Designing a minibinder against the P fimbrial regulatory protein KS71A

The surface this binder covers on KS71A, a P fimbrial regulatory protein from Yersinia similis, has two different characters. One side is a helix with exposed tyrosines, approached by a short loop. The other is rich in lysine and arginine, and takes in a longer loop and the first turn of another helix. The binder, a helical protein of 82 residues, lies across both. All structures and binding effects here are computed estimates that experiments would have to confirm.

The target sequence, which may be one domain of the full protein, is: MMKDSIYDYIKSHQSEKTFWKTSEIATAFDLSSYLARYYLTQLCNEGKLQRPQNQRGKAVLWTIPDD

The starting binder is: MSFYEYFLKRAKEALSKGSKKEVNEAIQEYHDQVRKAKFPDYLKRIEDGGLTEDEKEYIKDKIDEELSDEYEELVEEVLKLQ

In the starting model, the binder's fourth helix makes most of the contacts. Its stretch from Asp54 to Glu65 faces the basic side of the target, and its far end rests on the target's Tyr34 and Tyr38. The binder's second helix touches the target between Asp30 and Tyr34. Each candidate carries one replacement made on the template, meaning the best design so far.

Candidate 1. As a variant of the template, E76D is predicted to be an equally effective binder of the target. The binder's Glu76, near the end of the fourth helix, lies against the target's Tyr38. Aspartate keeps that contact with a side chain one carbon shorter and adds a hydrogen bond to the tyrosine. Elsewhere, the binder's Asn24 loses its hydrogen bond to the backbone of the target's Asp30. Gain and loss may cancel, and the template stays as it is.

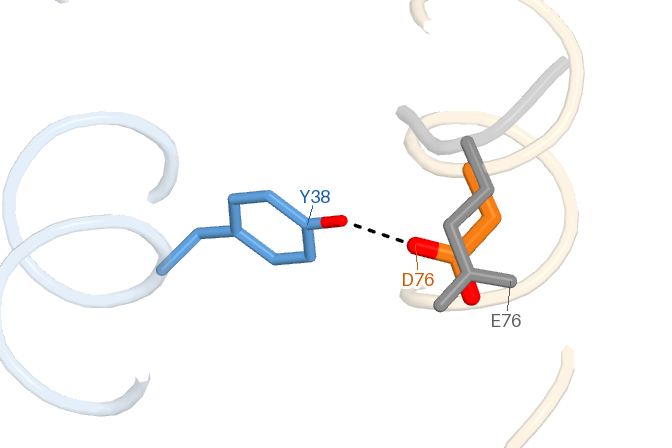
E76D beside the target's Tyr38, with the old side chain in gray, the new one in orange and target residues in blue. The close-ups each come from a single predicted structure, whose polar contacts are dashed; only those that persist from model to model count as bonds in the text.

Candidate 2. With E57H, predicted binding weakens. The binder's Glu57, on the fourth helix, nestles against the target's Lys21 and Ala59, and hydrogen bonds to the backbone of Thr22 and Ser23 and to the Ser23 side chain. Those two residues begin a helix, where free backbone NH groups typically welcome a negative charge. Histidine is a mostly neutral ring and probably cannot stand in for the carboxylate. The variant has no reliable binding pose, so its own contacts are unknown.

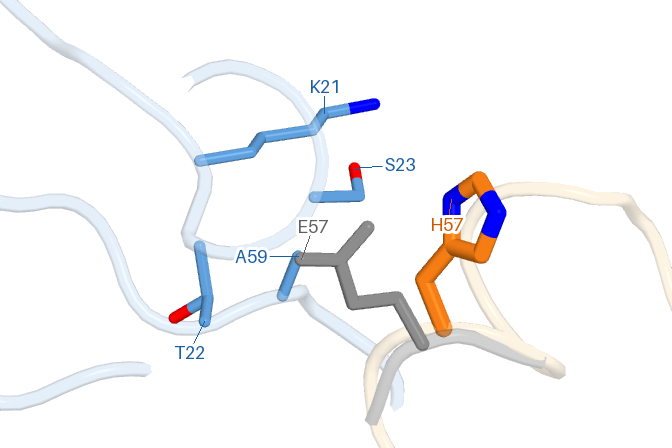
E57H, laid onto the earlier design's pose, with the target's Lys21, Thr22, Ser23 and Ala59.

Candidate 3. The Y58R variant, set against the template, is expected to be a weaker binder of the target. The binder's Tyr58 rests on the target loop formed by Arg56, Gly57 and Lys58. A flat ring suits such a spot, since glycine leaves the backbone exposed. Arginine gives up the ring and brings a positive charge to a loop that is already positive. Either could explain the loss, and the model finds no dependable placement that would tell them apart.

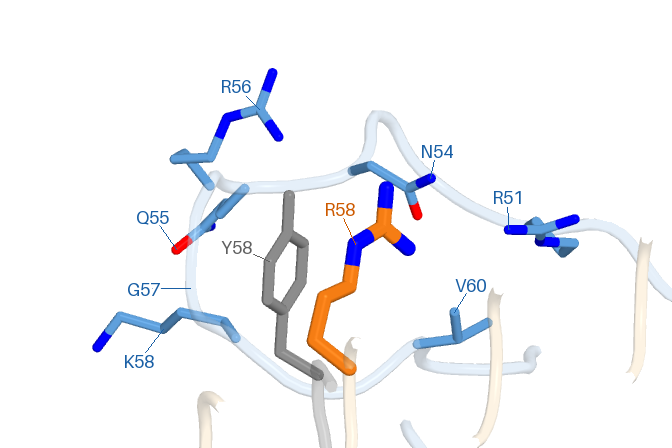
Y58R and the target loop around Arg56, Gly57 and Lys58.

Candidate 4. The way I read the prediction, E57M is a loss for binding. Methionine is long and flexible like the binder's glutamate, so it could in principle lie along the target's Lys21 and Ala59. However, it has no charge and is a poor hydrogen bond partner for Thr22 and Ser23. The complex becomes uncertain, which suggests that filling this space is not enough.

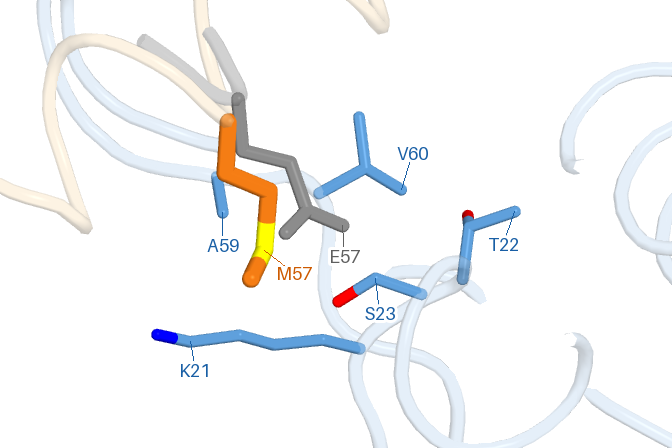
E57M, placed on the earlier design's pose, among the target's Lys21, Thr22, Ser23, Ala59 and Val60.

Candidate 5. The computed effect of E57Q on binding, judged against the template, is a reduction. Glutamine has almost the shape of the binder's Glu57 and can still form hydrogen bonds, but it trades one oxygen for an NH2 group and loses the charge. Even this small change leaves no trustworthy pose. I infer that the site at the target's Thr22 and Ser23 wants the carboxylate itself.

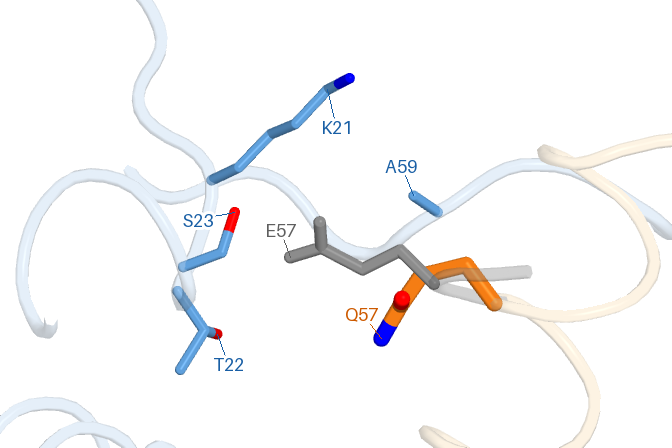
E57Q next to the target's Lys21, Thr22, Ser23 and Ala59.

Candidate 6. As a variant of the template, D54Y binds the target about equally well in the prediction. The binder's Asp54, early in the fourth helix, forms a salt bridge with the target's Lys21. Tyrosine makes no lasting contact with the target, and the binder settles into a different pose. The salt bridge may therefore be dispensable, although the change of pose clouds the comparison. The template keeps its aspartate.

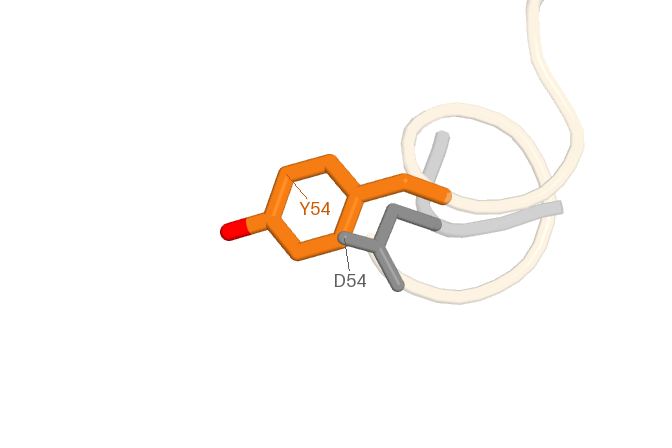
D54Y, with the old binder laid onto the new pose and no target residue near enough to draw.

Candidate 7. With E57Y, modelled binding weakens. Tyrosine offers a hydroxyl, but carries it on a bulky, neutral ring that seems ill suited to the place the binder's Glu57 occupies by the target's Thr22 and Ser23. No convincing pose emerges. Histidine, methionine, glutamine and tyrosine differ widely in shape and polarity, and the lack of a negative charge is the simplest explanation that covers them all.

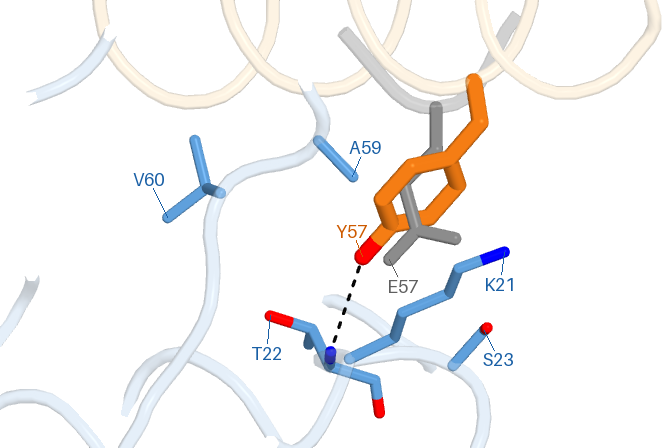
E57Y with the target's Lys21, Thr22, Ser23, Ala59 and Val60.

Candidate 8. The E70K variant, set against the template, is predicted to be an equivalent binder of the target. Position 70 is on the binder's fourth helix, but neither glutamate nor lysine holds a contact with the target from there. Reversing a charge appears harmless when the side chain is out of the interface. The replacement is not carried forward.

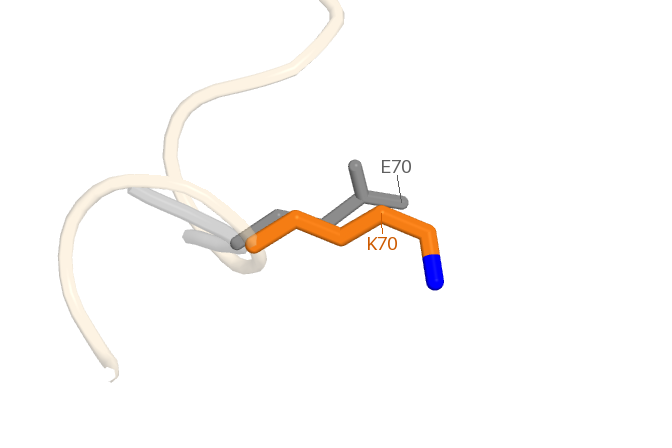
E70K, with no target residue within drawing range.

Candidate 9. As I see it, E65K is a predicted loss for binding. This is the same charge reversal on the same helix, but the binder's Glu65 has a partner: it forms a salt bridge with the target's Arg51. Lysine cannot make that bridge and would put like charges face to face. The model cannot place this variant with any certainty, so repulsion is a likely cause that I cannot see directly.

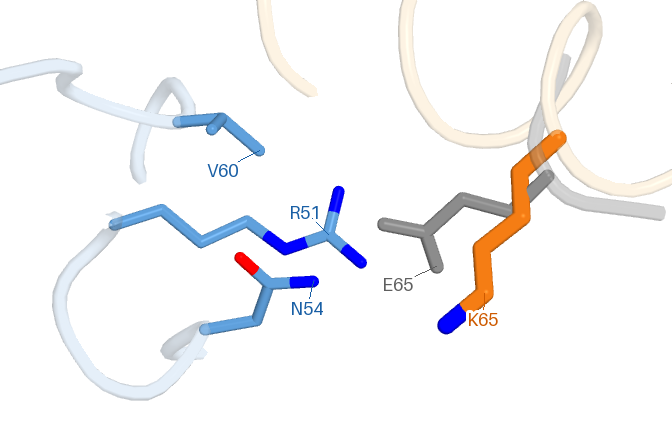
E65K near the target's Arg51, Asn54 and Val60.

Candidate 10. The expected effect of D54K on binding, judged against the template, is a reduction. Lysine replaces the binder aspartate that pairs with the target's Lys21, and no settled pose results. Tyrosine also gave up that salt bridge without a predicted cost, so the missing bridge alone is an unlikely explanation. The trouble is more probably the new positive charge, close to the target's Lys21 and Lys58.

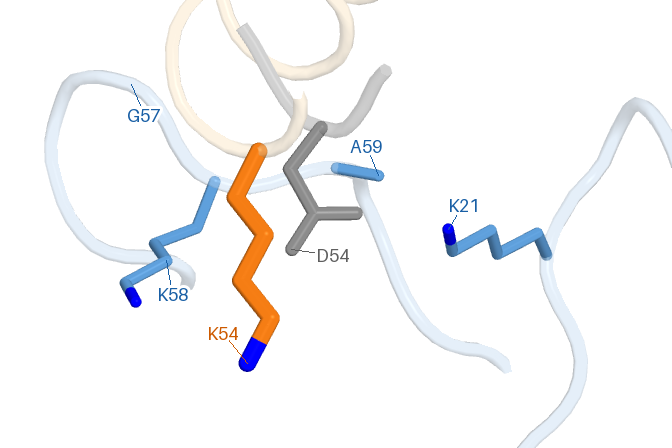
D54K, overlaid on the earlier design's pose, with the target's Lys21, Gly57, Lys58 and Ala59.

Candidate 11. As a variant of the template, E65D is predicted to be a stronger binder of the target. Where the binder's Glu65 pairs only with the target's Arg51, the shorter aspartate forms salt bridges with both Arg51 and Arg37. The binder's Asp64 gives up its own bridge to Arg37, while Asp54 gains a hydrogen bond to the backbone of the target's Ala59. Aspartate seems to hold the charge in a better place between the arginines, and it has less flexibility to lose on binding. E65D joins the template.

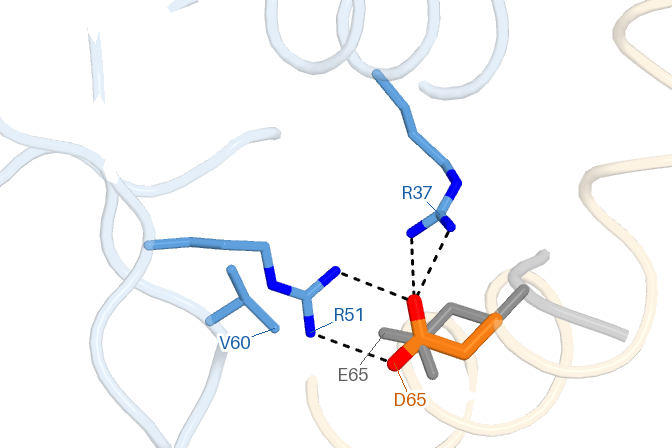
E65D with the target's Arg37, Arg51 and Val60.

Candidate 12. With H31G, predicted binding improves by a wide margin. The binder's His31, on the second helix, leans against the target's Tyr34. With glycine there, the binder's backbone hydrogen bonds to that tyrosine. Nearby, the binder's Asn24 gains contact with the target's Leu31 and a hydrogen bond to the backbone of Ser32, and the binder's Ile27 also comes to rest on Ser32. Glycine usually costs a helix some stability, but here removing the side chain appears to let the helix sit closer to the target. The template now carries H31G/E65D.

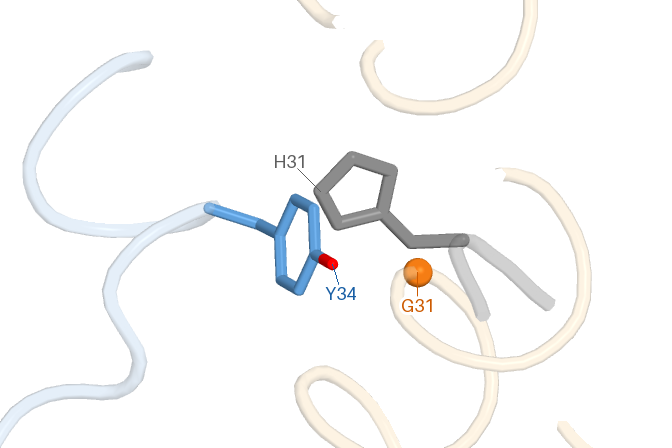
H31G beside the target's Tyr34.

Candidate 13. The E76D variant, set against this new template, is computed to be a much weaker binder of the target. Locally it behaves as in candidate 1: aspartate keeps glutamate's contact with the target's Tyr38 and adds a hydrogen bond. The losses lie on the second helix, where the binder's Asn24 slips off the target's Leu31 and Ile27 leaves Ser32. Both contacts arrived with H31G, so the shorter side chain may disturb the new fit, though the contacts do not show how. A replacement that is neutral on one template can be costly on another, and Glu76 stays.

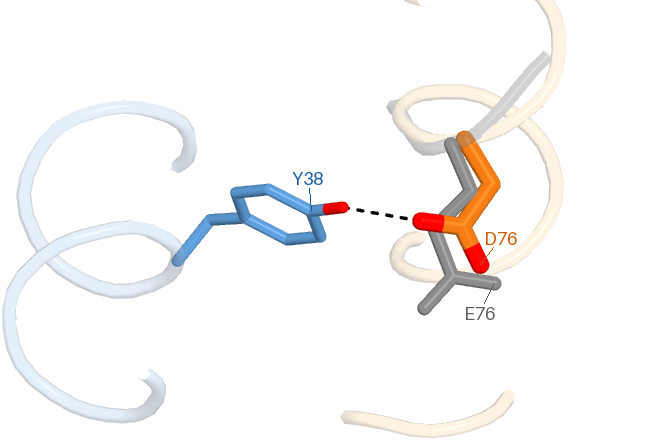
E76D on the updated template, next to the target's Tyr38.

Candidate 14. On my reading of the model, D64L is a loss for binding. The binder's Asp64 touches the target's Arg37, and leucine extends that contact to Ser33 and Tyr34. The binder's Ile27 and Val75 also pick up the target's Leu35, and Asp61 forms a salt bridge with Arg37. Against these gains, the binder's Ile27 leaves the target's Ser32, Gln28 loses its hydrogen bond to the Ser33 backbone, and Arg35 loses its hydrogen bond to Tyr34. The added hydrophobic bulk may unseat the second helix, and removing a negative charge beside Arg37 could also hurt. The template is unchanged.

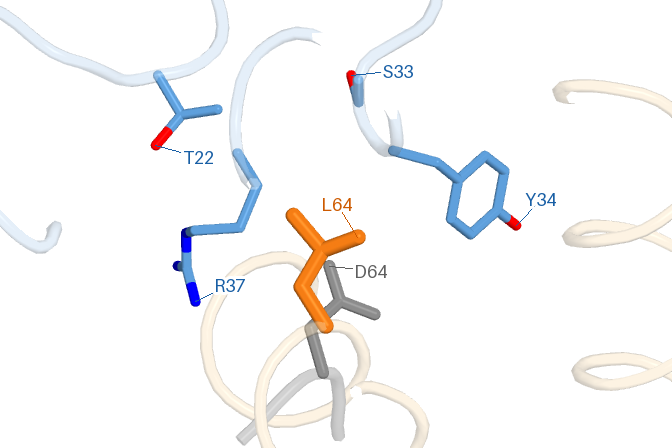
D64L among the target's Thr22, Ser33, Tyr34 and Arg37.

Candidate 15. The predicted effect of N24D on binding, judged against the template, is a large reduction. The binder's Asn24 touches the target's Leu31 and hydrogen bonds to the Ser32 backbone. Aspartate keeps that bond and engages Ser32 further, with another hydrogen bond and close packing, but lets go of Leu31. The binder's Tyr71 gains a hydrogen bond to the target's Arg37, while Ile27 and Gln28 lose their respective holds on Ser32 and the Ser33 backbone. A negative charge may be unwelcome so near the target's Asp30, and the asparagine is retained.

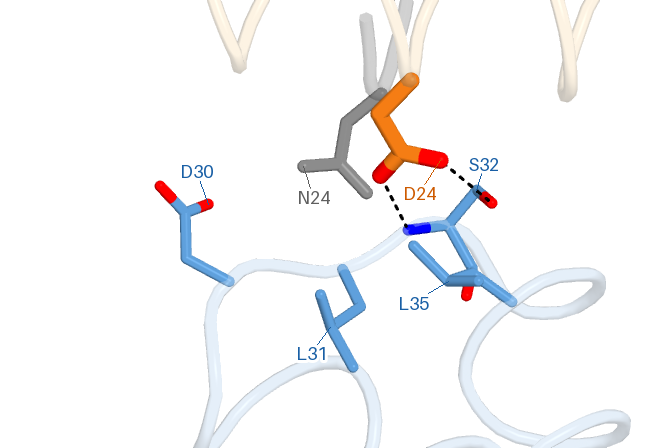
N24D with the target's Asp30, Leu31, Ser32 and Leu35.

Candidate 16. As a variant of the template, R35A is expected to be a far weaker binder of the target. The binder's Arg35, a helical turn beyond Gly31, both lies against the target's Tyr34 and hydrogen bonds to it. Alanine only grazes the tyrosine. The binder's Asp64 moves into contact with Tyr34 and Tyr71 hydrogen bonds to the target's Arg37, but Ile27 again comes away from Ser32. Tyr34 seems to need room at binder position 31 and a long, polar partner at position 35, so the arginine stays.

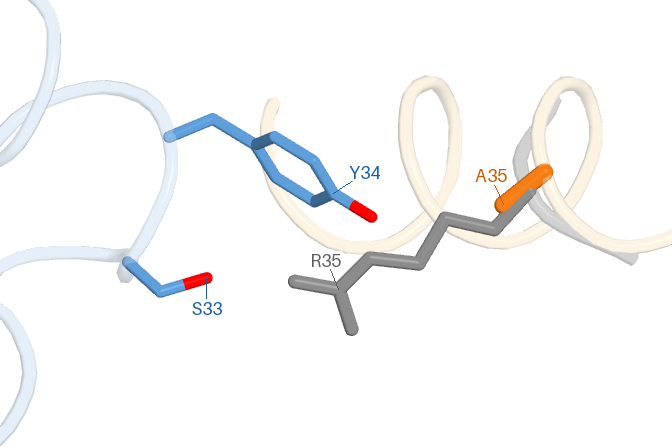
R35A near the target's Ser33 and Tyr34.

The best design overall is candidate 12, which carries H31G/E65D and is predicted to bind far better than the starting design, with a confidently modelled interface.

Its sequence is: MSFYEYFLKRAKEALSKGSKKEVNEAIQEYGDQVRKAKFPDYLKRIEDGGLTEDEKEYIKDKIDDELSDEYEELVEEVLKLQ

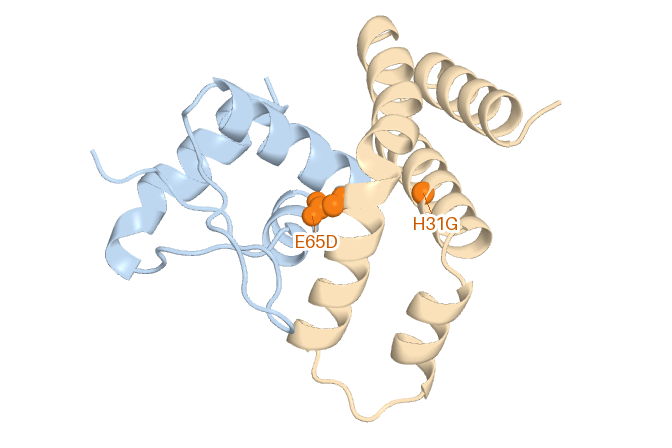
The whole final complex, with the target in pale blue, the binder in pale orange and the side chains that differ from the start as orange spheres.

On the basic side of this target, the predictions favor well placed carboxylates. They prefer glutamate at binder position 57, against the target's Thr22 and Ser23, and aspartate at position 65, between Arg37 and Arg51. Tyrosine suits position 58, on the loop from Arg56 to Lys58. The predictions disfavor positive charges at binder positions 54, 58 and 65, and every neutral substitute tried at 57, while tolerating lysine at the non-contacting position 70.

On the tyrosine side, the predictions favor a close fit of the second helix: glycine at binder position 31 and arginine at 35 around the target's Tyr34, neutral asparagine at 24, and Ile27 and Gln28 seated on the target's Ser32 and Ser33. The binder's Tyr71 also covers Tyr34, while Glu72, Val75, Glu76 and Leu79 cover Tyr38, though of these only position 76 was varied. On this template, the predictions argue against aspartate at 24 or 76, leucine at 64 and alanine at 35. Each of these gains a contact somewhere, yet each pulls the binder's Ile27 off the target's Ser32 and is predicted to bind less well.